Student: The target is a DUF3558 domain-containing protein from Mycobacteroides franklinii: MENNTCGCLAQARYGVTVAASNYTLDMDKKTYPDSSEFTINGRPARSFYLFQGNADTCAIDIAAPFGTYGVKVDSASGKFGDFPDCLTAARAHLDAFLPYFPA

The starting nanobody is: EVQLVESGGGLVQPGGSLRLSCAASGVTSIIESMGWFRQAPGKGREFVATHLIGSFAGRTNYADSVKGRFTISRDNAGNSVYLQMNSLRAEDTAVYYCLFELRDPLGPFKTLPYWGQGTQVTVSS

The two are predicted to dock like this:
């Protein structure tokens, strides 16, 4: 409470990056064998952390006809605003971009 | 071809210090992360420390078991990473591996891991 709060301008900041690419979900699985597979509104998706041993940089890729659209979240502080972790923040931002990502 | 060469391992008494080094050659892509992992006999490989590079600007992370005793650093101009290990304990005995994660040129948000062959650290009285 006190550290994100108070009389200090200590703020949780994180970056959000959106990309379209020819990288497929199958390639994601090979690159990140521990990644998680799921669906969003019937569209296949995969979540992963970019760096081994690090929970502060993560991404979600969602299927597209040419490969994937993706959202990456990165936090220098390890804080994600009101979200409890990296992937929760990434999912919220992906959901906001989904109307612009044609299936 | 990317090659990682570790050095600096050895035998040391409890409370002693060692400095590990790892140098990369054949690097043709941007290095995004440098780090150290370790594997004790009969156990899985465990995270020790990482140093993020480039747009991730100097962030370091440590396993709880080594915080305050180990320090990761790198050569700003070179492709080398170091691990200063102080106040060594018997439970630090392991093969230590360096890991570089290089940008995958095929896609955004992707990195490819390259592992060294390991250097033995033995902490024994």
């Amino acid at each position: 409470m006190e550290n994100n709060t108070c009389g200090c301008l200590a703020q949780a900041r994180y970056g959000v990056t959106v990309a379209a690419s020819n990288y497929t979900l199958d390639m994601d699985k090979k690159t990140y064998p521990d990644s998680s597979e799921f669906t969003i509104n019937g569209r296949p998706a995969r979540s992963f952390y970019l760096f081994q041993g690090n929970a502060d940089t993560c991404a979600i890729d969602i299927a597209a006809p040419f490969g994937t659209y993706g959202v990456k979240v990165d936090s220098a502080s390890g804080k994600f605003g009101d979200f409890p972790d990296c992937l929760t923040a990434a999912r919220a931002h992906l959901d906001a971009f989904l109307p612009y990502f044609p299936a | 071809e990317v090659q990682l060469v570790e050095s600096g391992g050895g035998l040391v008494q409890p409370g002693g210090s060692l400095r590990l080094s790892c140098a990369a050659s054949g690097v043709t892509s941007i290095i995004e992360s440098m780090g150290w992992f370790r594997q004790a006999p009969g156990k899985g490989r465990e995270f020790v420390a990482t140093h993020l590079i480039g747009s991730f600007a100097g962030r370091t992370n440590y396993a709880d078991s080594v915080k305050g005793r180990f320090t990761i650093s790198r050569d700003n101009a070179g492709n080398s990473v170091y691990l200063q290990m102080n106040s060594l304990r018997a439970e630090d005995t392991a093969v230590y591996y360096c890991l570089f994660e290089l940008r995958d040129p095929l896609g955004p948000f992707k990195t490819l891991p390259y592992w060294g062959q390991g250097t033995q650290v033995t902490v024994s009285s």

All structures and binding effects here are computed, and would take experiments to confirm.

Should L52F with A57E be considered a gain-of-binding mutant?

Tutor: Yes, it is predicted to gain binding, and it becomes the parent sequence. In CDR2, the larger F52 keeps leucine's contact with target F51 and also reaches N54. Position 57 makes no lasting contact either way, so F52 seems the likelier contributor, though neither swap is tested alone.

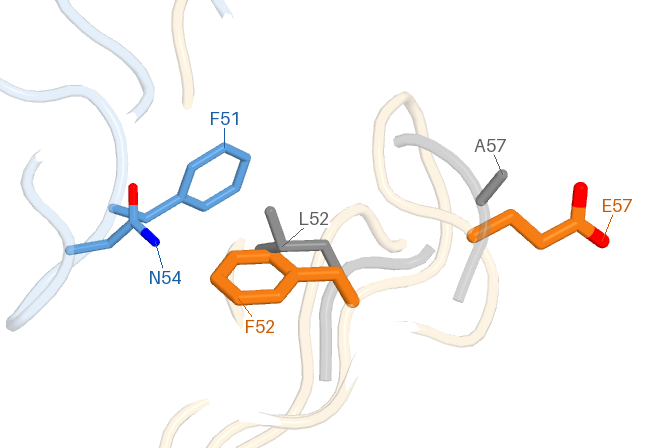
L52F and A57E with target F51 and N54, showing old side chains in gray, new ones in orange and target residues in blue. Dashes in these pictures mark polar contacts in a single prediction; only those that persist from model to model count as bonds in the text.

Student: Say we engineer P108M into CDR3. Gain, loss, or no real change?

Tutor: A predicted loss. Proline rests against target N3, A19 and S21, while methionine trades S21 for T5. The loop may also miss proline's rigidity.

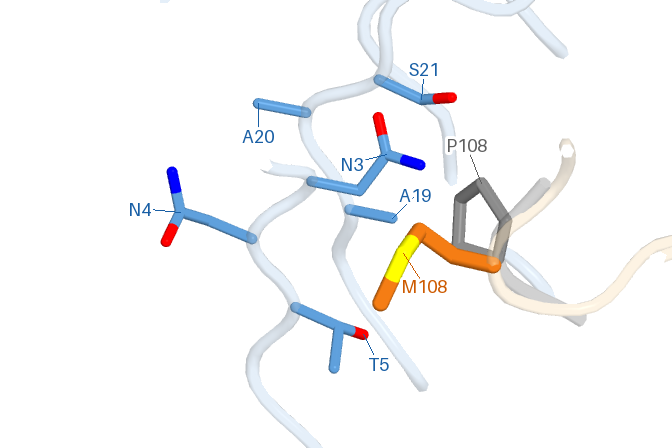
P108M with target N3, T5, A19 and S21.

Student: Is L99R with P108D a gain-of-affinity pair?

Tutor: No, modelled affinity falls sharply. At the base of CDR3, R99 still meets target Q52 and adds a hydrogen bond, but D108 keeps only target A19. Placing charges at two nonpolar positions could be costly.

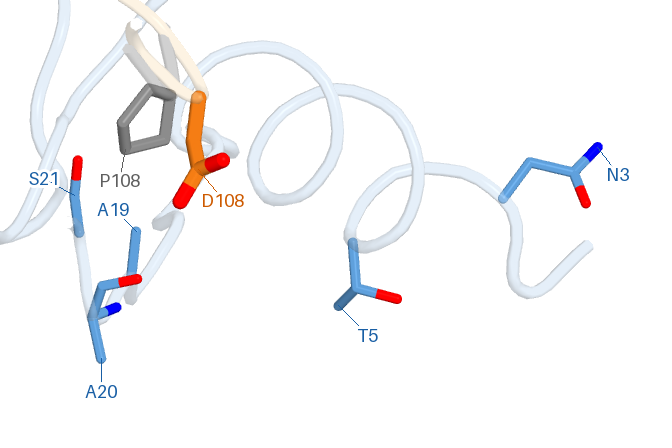
P108D with target N3, A19 and S21.

Student: Should F56Y, G107L and T111R together count as a gain?

Tutor: No, predicted binding is far worse, with no reliable placement of the binder. In the parent sequence, F56 lies against target D74, S75 and A76, G107 grazes target N3 and Y23, and T111 hydrogen-bonds to target Y32 and L50. Each swap adds bulk, so crowding is plausible.

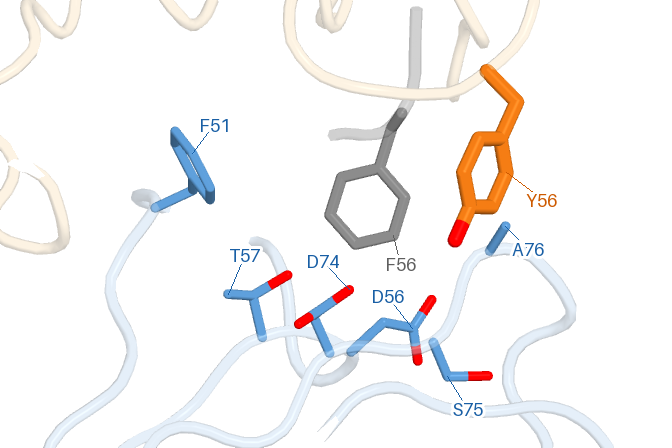
F56Y laid onto the parent sequence's pose, with target D74, S75 and A76.

Student: Say we introduce R59Y, L99H and D104W. Which way does binding go?

Tutor: Steeply down in the prediction, and the binder shifts. In CDR2, Y59 hydrogen-bonds to target N54 and T57, where arginine held the backbone of S75 and A76. H99 lets go of target Q52, and W104 leans on target Y23 without aspartate's hydrogen bond. The blame can't be divided.

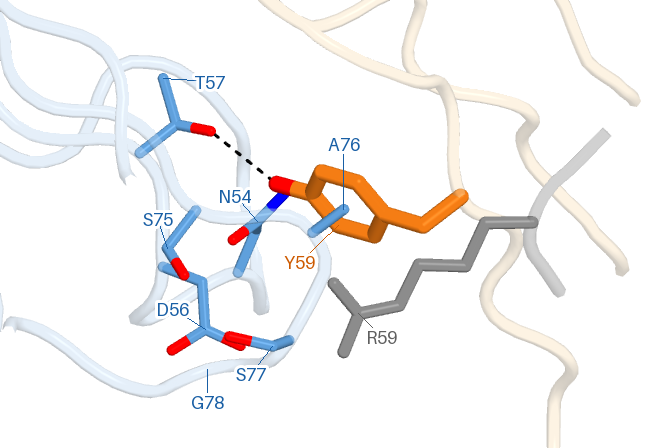
R59Y with target N54, T57, S75 and A76.

Student: Is K110W a gain-of-affinity swap?

Tutor: No, computed affinity drops heavily, and no dependable complex emerges. K110 in CDR3 lies among target Y23, Y32 and F48 and forms salt bridges with D28 and D61. Lysine offers a slim hydrocarbon stem to the rings and a positive tip to the acids, a combination that bulky, neutral tryptophan apparently cannot replace.

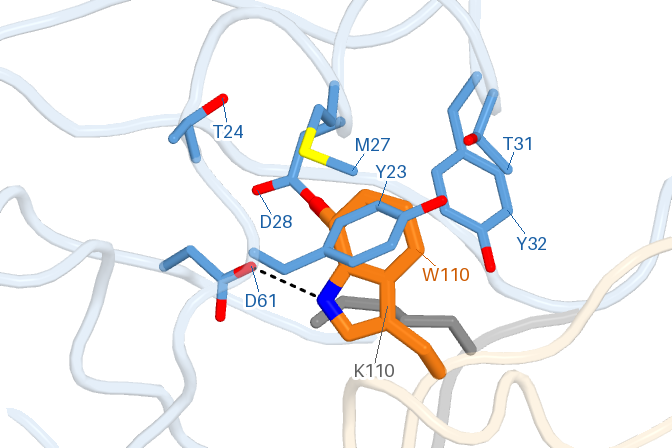
K110W with target Y23, D28, Y32 and D61.

Student: Should P105I with F109V be considered a gain-of-binding mutant?

Tutor: No, a large loss is predicted, and the binding position becomes uncertain. P105 only brushes target N3, whereas F109 sits against target A19, L50, A59, G70 and K72. Valine probably leaves that space underfilled, though P105I may contribute.

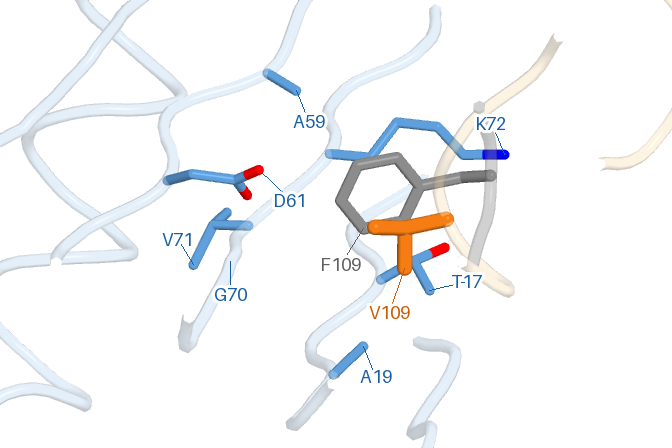
F109V with target A19, A59, G70 and K72.

Student: Say we make G107Q alone. Gain, loss, or neither?

Tutor: A large predicted loss, with no trustworthy bound structure. Glycine's faint contacts with target N3 and Y23 don't explain it. Perhaps CDR3 needs a backbone shape or tight clearance that glycine allows.

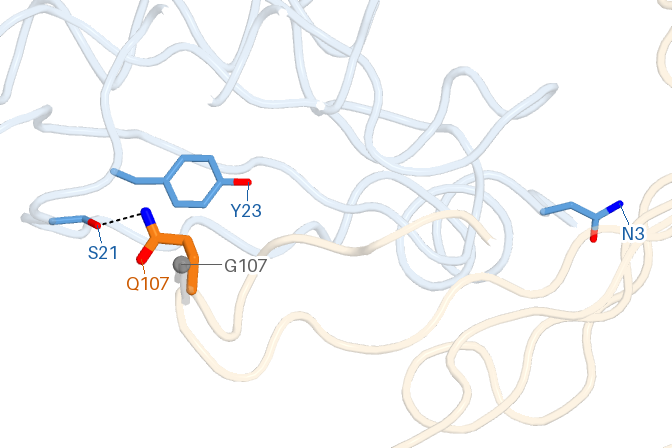
G107Q with target N3, S21 and Y23.

Student: Does P105N raise affinity?

Tutor: No, it is expected to reduce affinity. Asparagine gives up just a glancing contact with target N3, so proline's value may lie in shaping CDR3.

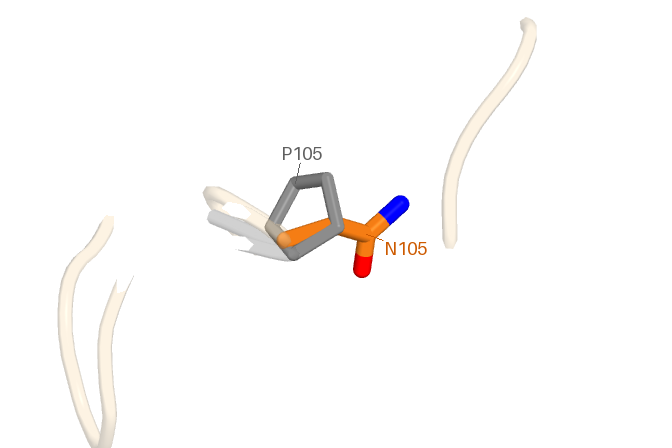
P105N, with no target residue near enough to draw.

Student: Should F109Y be considered a gain-of-binding swap?

Tutor: Yes, modelled binding improves, and Y109 joins the parent sequence. The ring stays against target L50, A59 and K72, exchanges A19 and G70 for F48, and now hydrogen-bonds to D61. Tyrosine seems to suit a largely nonpolar site with an acid available to accept its hydroxyl.

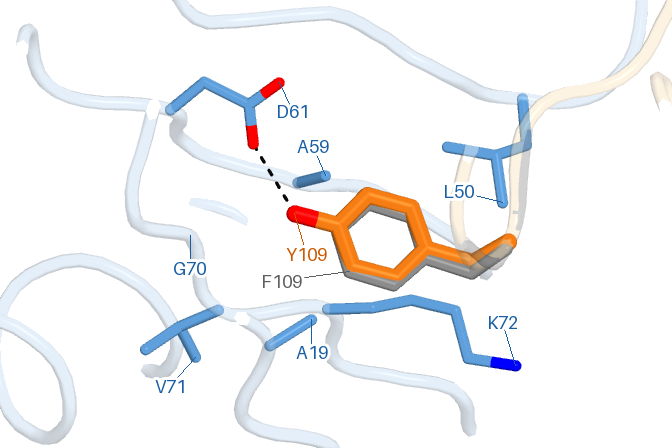
F109Y with target L50, A59, D61 and K72.

Student: Say we engineer in F52L and G107A. Gain, loss, or no real change?

Tutor: A large computed loss. L52 keeps target F51 but loses N54. A107 presses on target Y23, while binder D104 and L106 lose their contacts with that ring. Even a methyl group may disturb this loop, although the swap at 52 could share the cost.

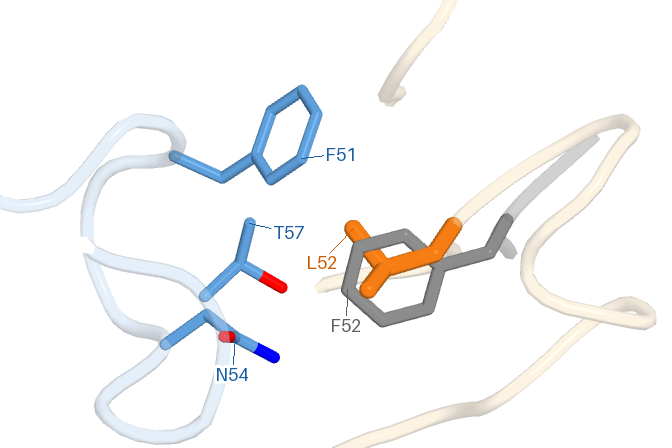
F52L with target F51, N54 and T57.

Student: Do D104P, G107Y and Y109G improve affinity?

Tutor: No, predicted affinity is far lower. Y107 meets target Y23 and hydrogen-bonds to N22, but P104 loses the bond to target Y23. G109 surrenders the ring's packing and the bond to target D61, plausibly the greatest cost.

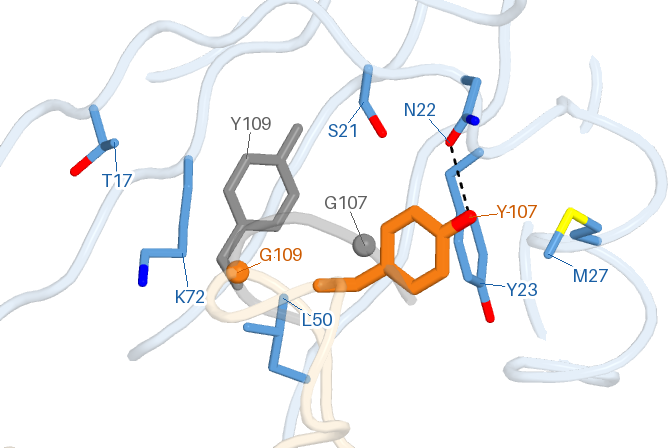
Y109G and G107Y with target N22, Y23, L50 and K72.

Student: Should E32G, R59L and L112H count as a gain of binding?

Tutor: No, they bring a large predicted loss. In CDR1, G32 hardly reaches target F51, which glutamate lay against. L59 keeps target A76 and H112 makes firmer contact with target T31, but binder F56 leaves target D74 and A76. No single cause is isolated.

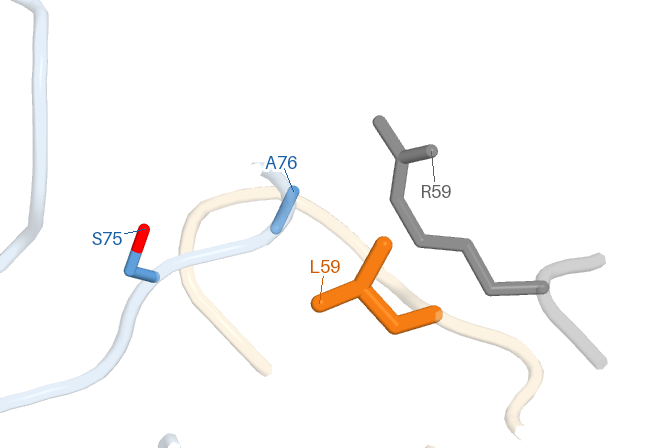
R59L with target S75 and A76.

Student: Say we make L99A. What happens to binding?

Tutor: It falls a long way in the prediction. Alanine no longer holds target Q52, and binder F52 and T111 lose a contact with target N54 and a hydrogen bond to Y32, respectively. Leucine's bulk may help seat the wider interface.

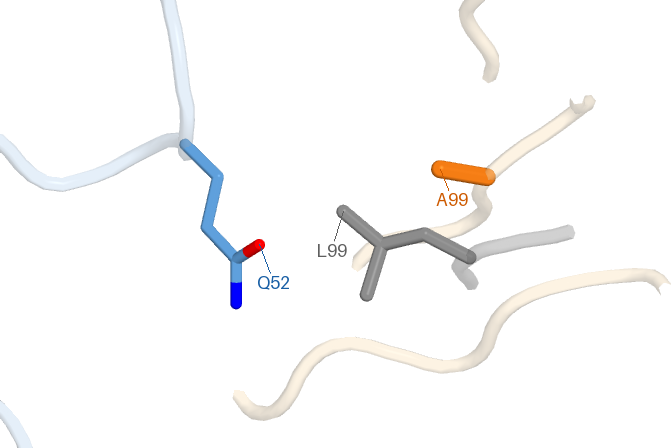
L99A with target Q52.

Student: Is D104I with L106G and T111V a gain-of-affinity mutant?

Tutor: Yes, computed affinity improves, and all three CDR3 swaps enter the parent sequence. I104 loses the hydrogen bond to target Y23, and G106 merely skims that ring. V111 keeps its backbone bond to target Y32 and its contact with F51, but lacks threonine's side-chain bonds to Y32 and L50. Although binder R59 regains a backbone bond on target S75, the contacts don't readily explain the gain.

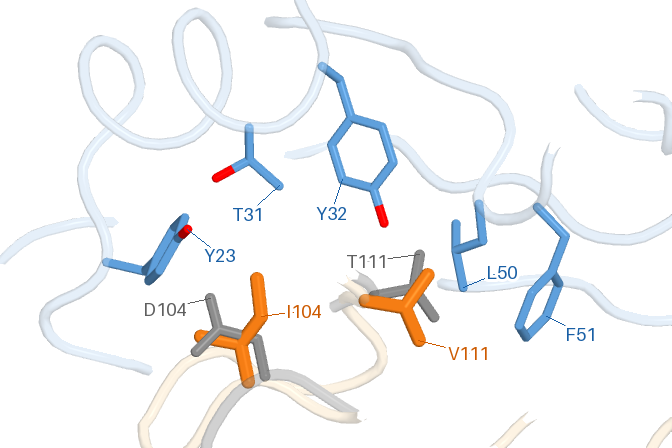
T111V and D104I with target Y23, T31, Y32, L50 and F51.

Student: Should L99I, L112V and P113T be considered a gain?

Tutor: No, predicted binding is about the same, so the parent sequence stays. I99 preserves the contact with target Q52, T113 settles against it too, and V112 loses a marginal touch on target T31.

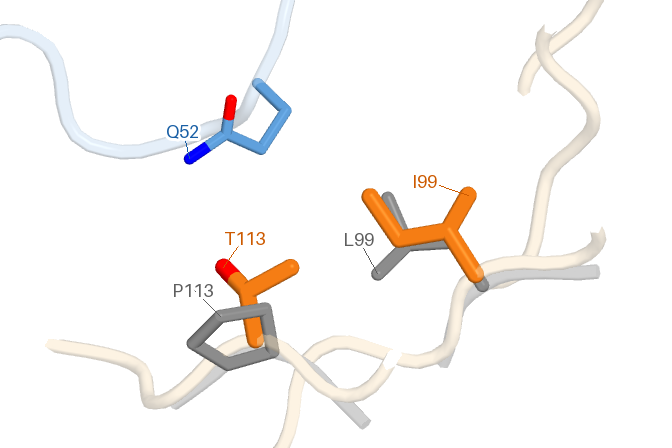
L99I and P113T with target Q52.

Student: Which design is best overall?

Tutor: The one carrying L52F, A57E, D104I, L106G, F109Y and T111V, predicted to bind far better than the start, with a confidently modelled interface: EVQLVESGGGLVQPGGSLRLSCAASGVTSIIESMGWFRQAPGKGREFVATHFIGSFEGRTNYADSVKGRFTISRDNAGNSVYLQMNSLRAEDTAVYYCLFELRIPGGPYKVLPYWGQGTQVTVSS

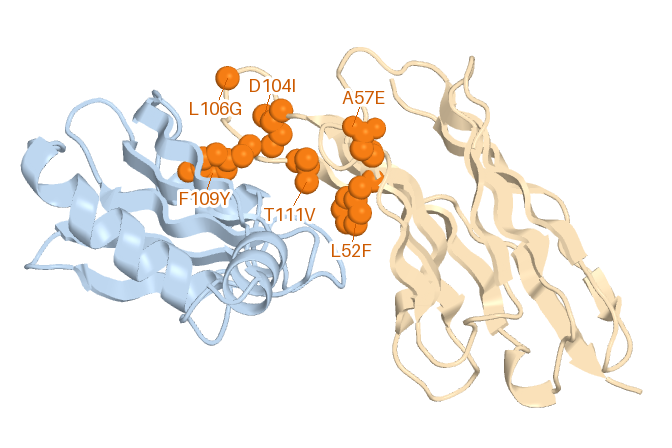
The final complex, with the target pale blue, the binder pale orange and side chains that differ from the start as orange spheres.

Student: What does this target want from a binder?

Tutor: The predictions favor a CDR3 with tyrosine at 109 and lysine at 110, both engaging target D61 amid nonpolar and aromatic side chains. They favor a branched aliphatic residue at binder 99 against target Q52, and retaining binder P105, G107 and P108, probably for loop shape. Binder E32, F52 and V111 gather around target F51, while F56 and R59 of the binder cover target D74 to A76, though the evidence for these comes from combined swaps.

Avoid shrinking binder 99 or 109, enlarging 107, or trading the charge at 110 for bulk. The side-chain hydrogen bonds at binder 104 and 111 appear dispensable, with modest nonpolar residues favored there, at least alongside G106.